Interviewer: The target is a putative aspartyl protease from Armatimonas, possibly just one domain of it: MTALRLESGLLFVSLKLRFAGREEMVYGALLDTGSASTVITAHVADRLGIEPASTDSLRRLQGIGGAEWVYTKQIESLQVGLLFLNLPEIEVSGSDYGFGIEAILGTDFLLSVGAVLDLRNLTISAL

The starting design is a 65-residue minibinder: MIKLSEIFKRAEEKAKEVEKEYGKDDWSLKLVFEPQPDNWVLVKVFLEINGETILLDQYLVKRRQ

Modelled complex:
Amino acid sequence: MTALRLESGLLFVSLKLRFAGREEMVYGALLDTGSASTVITAHVADRLGIEPASTDSLRRLQGIGGAEWVYTKQIESLQVGLLFLNLPEIEVSGSDYGFGIEAILGTDFLLSVGAVLDLRNLTISAL
Amino acid sequence: MIKLSEIFKRAEEKAKEVEKEYGKDDWSLKLVFEPQPDNWVLVKVFLEINGETILLDQYLVKRRQ
Repeated sequence: MTALRLESGLLFVSLKLRFAGREEMVYGALLDTGSASTVITAHVADRLGIEPASTDSLRRLQGIGGAEWVYTKQIESLQVGLLFLNLPEIEVSGSDYGFGIEAILGTDFLLSVGAVLDLRNLTISAL
Repeated sequence: MIKLSEIFKRAEEKAKEVEKEYGKDDWSLKLVFEPQPDNWVLVKVFLEINGETILLDQYLVKRRQ
């Protein structure tokens, strides 16, 4: 059972990320059930030592609704308290989300681990 | 050292230049990373517009060791 932090109406959680033998904590992860994808900022990716490879697909799509980055990287693990996902794919974004947001925890993770959100007690757990 | 944050930032600067010339719609950028000797990586930034691919920028970055 892991605490959620409520700040200005937004729910935050701490992530533990592992890549290439590095481990980084991200304290500013927005819990967003409206996001299909889990995303980290480019600055978080830099701390993990994520480097582009020739096989990587990195695109910036420009449209009427604005720009978006499409860059996916497989990491060793993503962990929230006792909730753990091995070898997940995450997105890396060049966007600045503001509000202290360094990552977005999406439903790809939440559904994969069978997360239970308790908004009364502000906790996330598996059961 | 390769920093994705700096690669993204430089690409955004190019996107702003493209936006001034071609507007905000119906184009994209594609980044390609070519390994080079001595742990360098050649970054190429392509504009994809109207079915064409145009090289906008290229530069070297050093891989982390």

What does the site look like?

Designer: It spans a target helix carrying Ala42, His43 and Asp46, the loop from Gly49 to Ser57, and strands carrying Leu58, Arg59, Arg60 and Trp69. The binder lays its first helix across this surface and pairs its first strand with the target's backbone. All structures and binding outcomes here come from prediction, not measurement.

Interviewer: With that design as the baseline, what do S5D and F33N do?

Designer: Predicted binding is reduced. Binder Ser5 hydrogen-bonds to target Asp46, whereas Asp5 holds no steady contact, plausibly because the acids repel. Binder Asn33 trades phenylalanine's packing on target Pro52 and Leu58 for a hydrogen bond to Pro52's backbone, and the pose shifts.

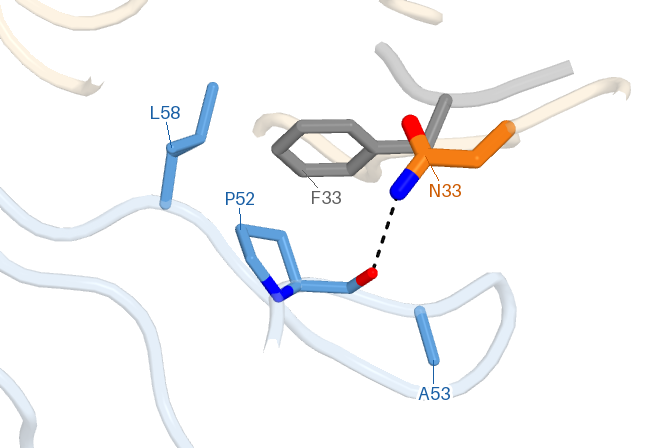
F33N near target Pro52, Ala53 and Leu58, with the old side chain gray, the new one orange and target residues blue. Throughout, dashed lines are the polar contacts of just the one model drawn; the discussion ignores those that don't recur across predictions.

Interviewer: How about S5T, F8H and S28T?

Designer: They are expected to hurt badly. The binder loses Phe8, which packs against target Ala42, Leu58, Trp69 and Val92, but no reliable pose emerges, so the cause is unclear.

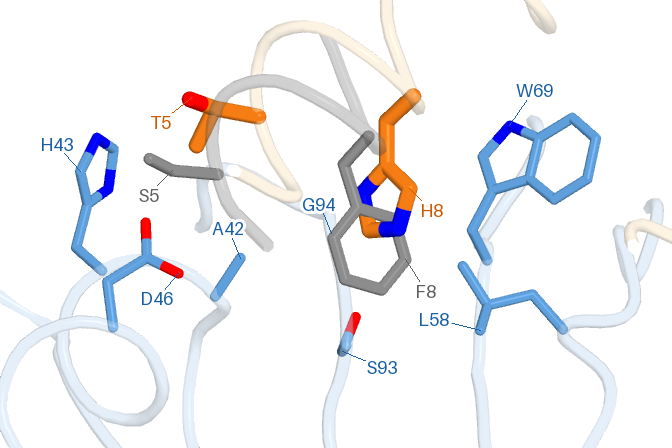
F8H and S5T near target Ala42, Asp46, Leu58 and Trp69.

Interviewer: And F8Q with L29M?

Designer: Predicted binding is essentially unchanged, so the baseline stays. In a shifted pose, binder Gln8 packs less widely but hydrogen-bonds to target Gly94's backbone, perhaps compensating. Binder Met29 keeps the backbone pairing with target Arg60 while its side chain moves onto Trp69.

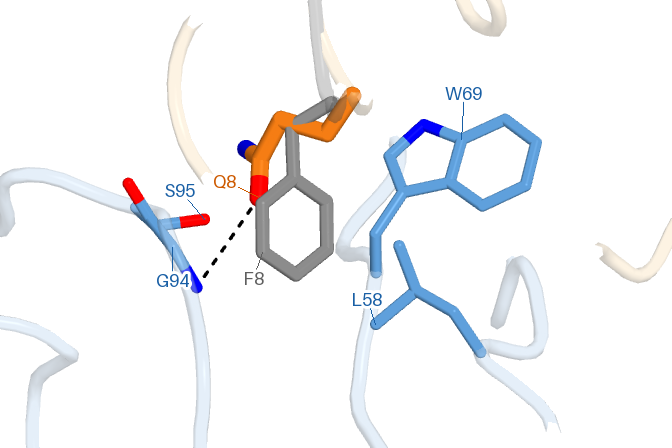
F8Q near target Leu58, Trp69 and Gly94, with the old binder laid onto the new pose.

Interviewer: What about S5T, F8H and V41L?

Designer: The modelled interaction gets much weaker. Binder Val41 has no steady target contact to lose, and the new pose is too uncertain to interpret. Both designs pairing S5T with F8H fare poorly, though neither separates the two.

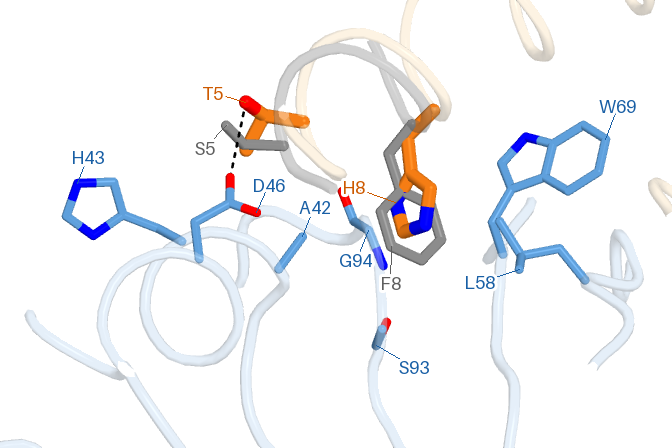
F8H and S5T beside target His43, Asp46, Trp69 and Gly94.

Interviewer: Suppose S5T comes with V32T?

Designer: Predicted binding is improved, making this the baseline. Binder Thr5 keeps serine's hydrogen bonds to target Asp46 and packing on Ala42 and His43, and now packs on Asp46 too. Its extra methyl may seat the start of the helix more snugly, and binder Ile2 gains a backbone hydrogen bond to target Glu51. Binder position 32 makes no steady contact either way, but could contribute indirectly.

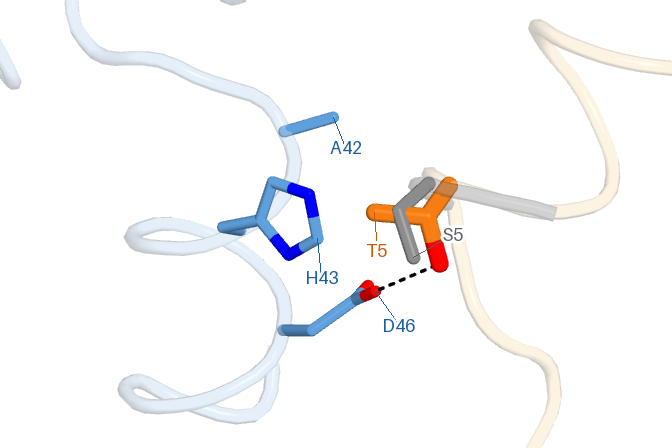
S5T near target Ala42, His43 and Asp46.

Interviewer: From there, F8H, L29M and V41L?

Designer: Predicted binding is sharply reduced. Binder His8 hydrogen-bonds to target Gly94's backbone but gives up packing on Ala42, Trp69 and Val92. Binder Met29 keeps leucine's contacts, and Leu41 only grazes target Pro52. Lost packing may matter, but no mutation is isolated.

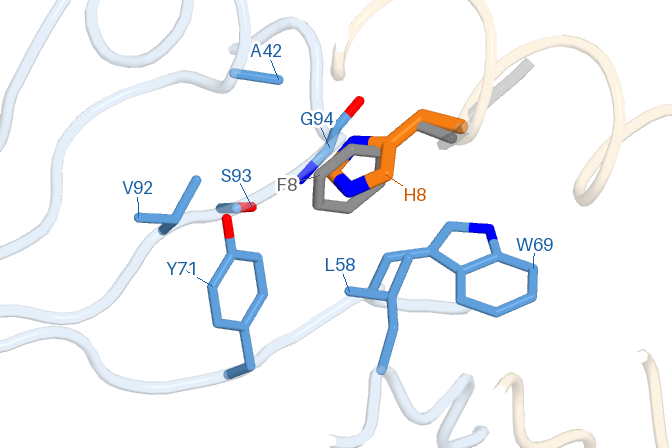
F8H near target Leu58, Trp69, Val92 and Gly94.

Interviewer: And E6D, F8H and L29M?

Designer: These are expected to hurt. Binder His8 packs only on target Trp69 and Gly94, and binder Leu4 loses its backbone hydrogen bond to target Asp46, suggesting a looser helix. Binder position 6 stays off the interface, and Met29 again mimics leucine.

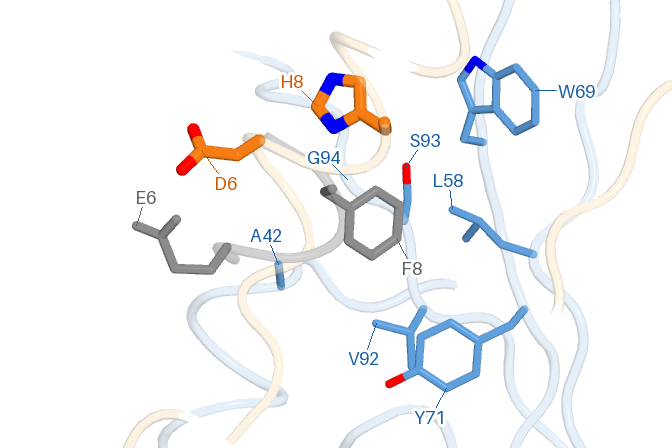
F8H, from the design with E6D, near target Leu58, Trp69 and Gly94.

Interviewer: What happens with T5S and L31A?

Designer: The modelled interaction gets far weaker. Binder Ala31 still pairs with target Leu58's backbone but loses leucine's packing on Leu58 and Trp69. Binder Ser5 loses its hold on the target helix. Since serine makes those contacts in the starting design, a gap left at position 31 may be unsettling the interface.

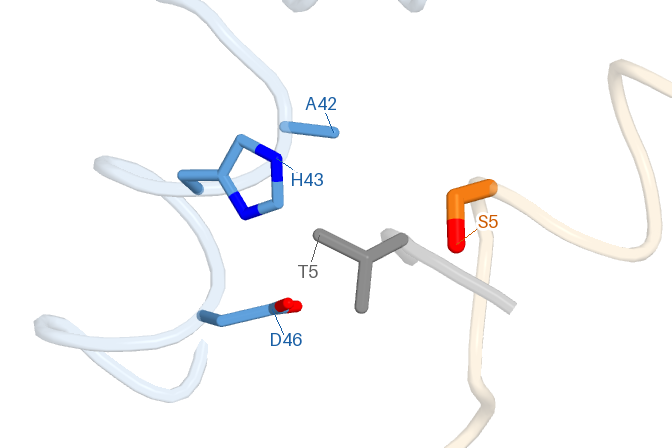
T5S near target Ala42, His43 and Asp46.

Interviewer: How do I2V and A15M fare?

Designer: Predicted binding drops steeply. Binder Val2 keeps the contacts with target Glu51 and Pro52, and Met15 still lies on target Arg60. Binder Glu12 and Leu29 lose touch with target Trp69, but the contacts don't clearly explain so large a change.

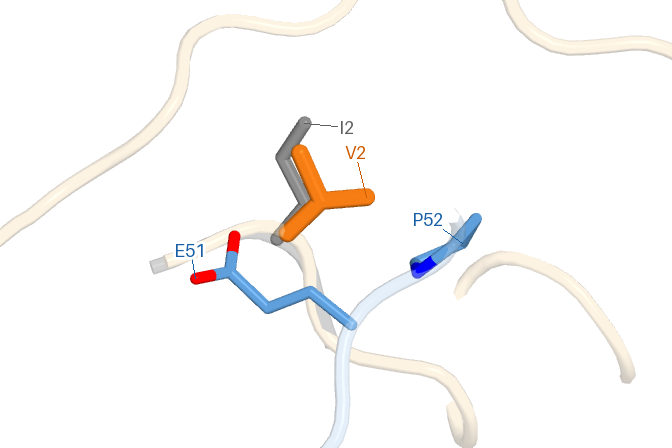
I2V near target Glu51 and Pro52.

Interviewer: What of D25Q, W27S and E48Q?

Designer: Together they are expected to hurt. Binder Ser27 loses tryptophan's packing on target Arg60, and neutral Gln48 gives up the salt bridge to target Arg59. Either loss could matter, since arginines suit both aromatic and acidic partners. Binder position 25 has little contact to lose.

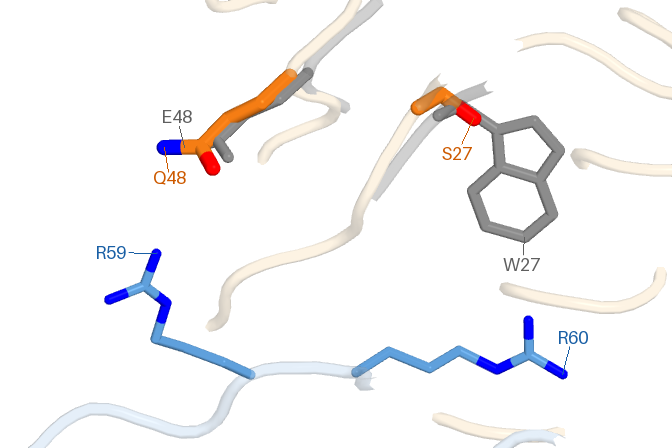
W27S and E48Q near target Arg59 and Arg60.

Interviewer: And L29F with L31I?

Designer: Predicted binding is greatly reduced, with no dependable pose. In the baseline, both binder leucines pack on target Trp69 from the paired strand. A bulkier ring or a branch nearer the backbone may fit poorly there.

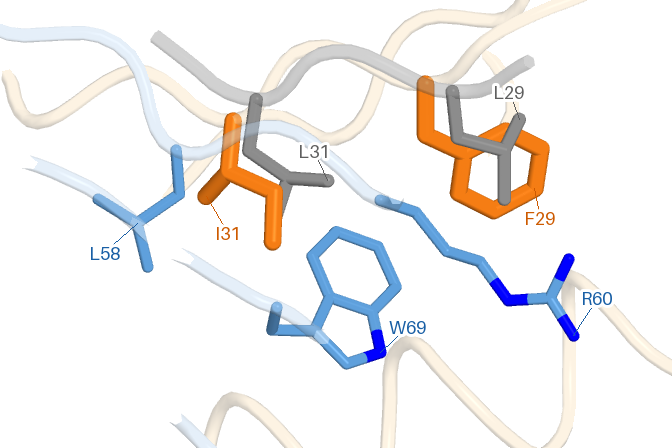
L31I and L29F near target Leu58, Arg60 and Trp69.

Interviewer: How about I7W and E48D?

Designer: The modelled interaction gets weaker. Binder Trp7 packs on target Pro52, which isoleucine only brushes, but binder Ile2 loses its contacts there. Binder Asp48 keeps the charge yet loses the salt bridge to target Arg59, probably because it is shorter.

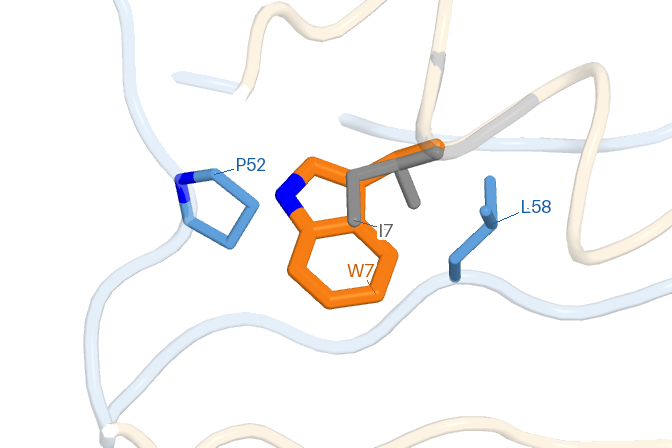
I7W near target Pro52 and Leu58.

Interviewer: What do F8H, K30E and L56F do?

Designer: They are expected to help, and this design becomes the baseline. Binder Lys30 puts a positive charge beside target Arg59; Glu30 removes that repulsion, keeps the packing and hydrogen-bonds to target Ser57. Binder His8 packs only on target Leu58 and Gly94, while Phe56 makes no steady contact. With F8H also in several poorer designs, the charge reversal is the likeliest contributor, though it isn't isolated.

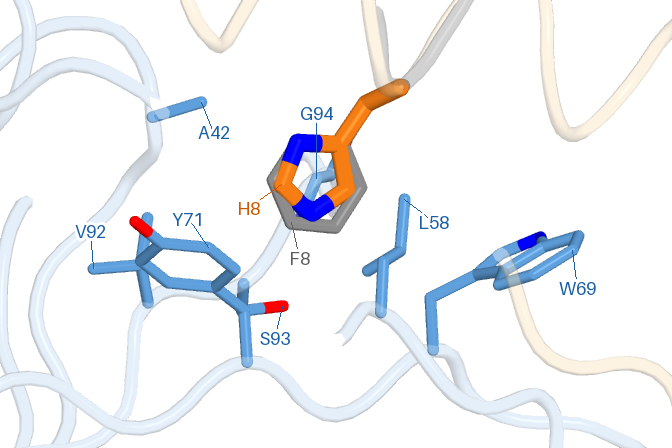
F8H among target Ala42, Leu58, Val92 and Gly94.

Interviewer: Then L29M with D38N?

Designer: Predicted binding is reduced. Binder Met29 keeps the contacts with target Arg60 and Trp69, and position 38 stays off the interface. Binder Leu4 slips off target Val92, but the contacts offer little explanation.

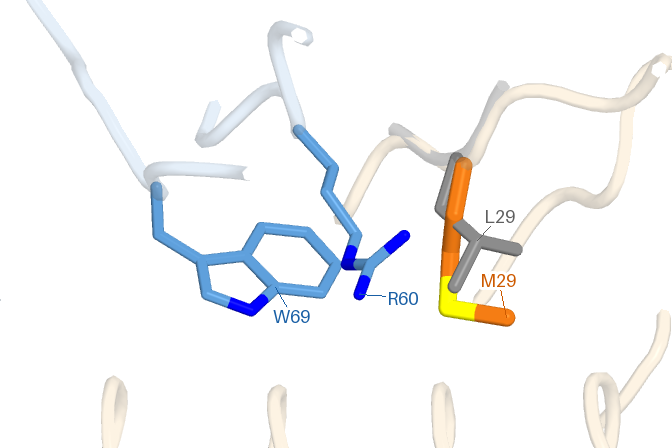
L29M near target Arg60 and Trp69.

Interviewer: And M1F with L31M?

Designer: The modelled interaction weakens considerably. Binder Phe1 keeps only target Glu51, losing methionine's packing on Asp46 and Gly49. Binder Met31 retains leucine's partners, though its different shape may fit them less well. Either mutation could be responsible.

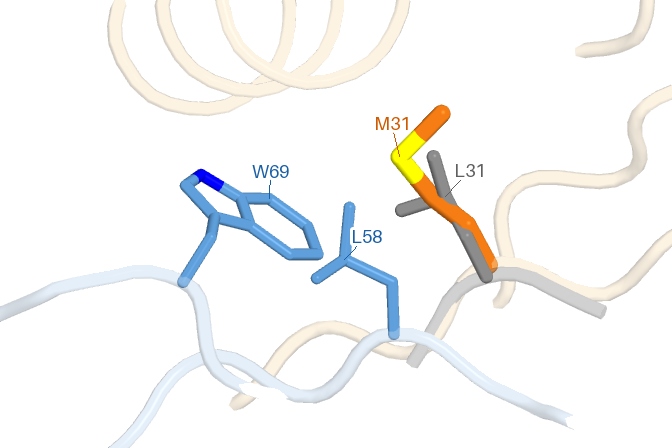
L31M near target Leu58 and Trp69.

Interviewer: What about I2L and L4D?

Designer: Predicted binding is about the same, so neither is kept. Binder Leu2 retains the backbone bond to target Glu51. Binder Asp4 loses packing on target Ile50, Pro52 and Val92 and sits near the like-charged Asp46, but packs on Ala42 and Ala45 and hydrogen-bonds to Tyr71. These effects may cancel.

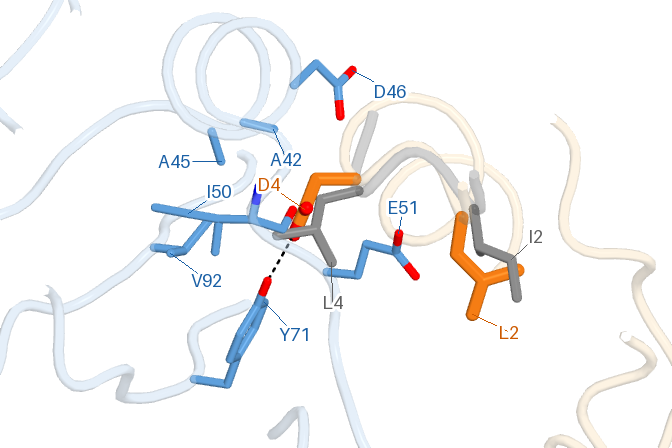
L4D and I2L near target Asp46, Glu51 and Tyr71.

Interviewer: Which design is best overall?

Designer: The one carrying S5T, F8H, K30E, V32T and L56F. Its predicted binding is greatly improved over the start, and its modelled interface is confident: MIKLTEIHKRAEEKAKEVEKEYGKDDWSLELTFEPQPDNWVLVKVFLEINGETILFDQYLVKRRQ

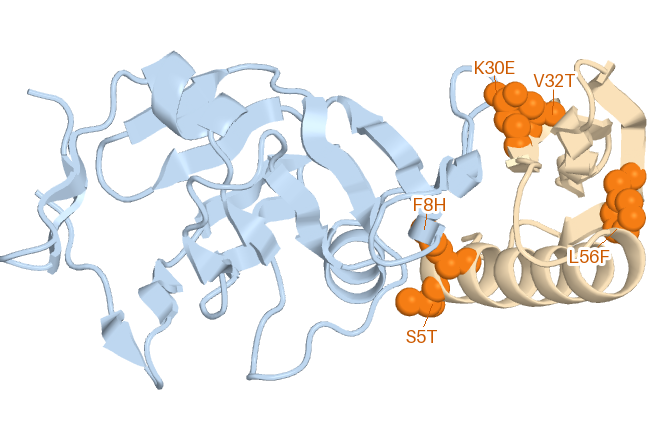
The final complex, target pale blue and binder pale orange, with side chains that differ from the start as orange spheres.

Interviewer: What does this target want from a binder?

Designer: The predictions favor two anchors. One is the start of the binder's helix against target Asp46, with threonine at position 5, supported by Met1 and Ile2. The other is a strand paired with target Leu58 and Arg60, with leucines at binder positions 29 and 31 packing on target Trp69, and binder Phe33 covering target Pro52.

Near the target's arginines, they favor glutamate at binder positions 30 and 48 and tryptophan at 27. Binder positions 4 and 8 can accept polar residues, depending on the accompanying mutations. They disfavor an acid at position 5, replacing Leu31, and added bulk at 1, 7, 15 or 29, although each of those lessons comes from combined mutations.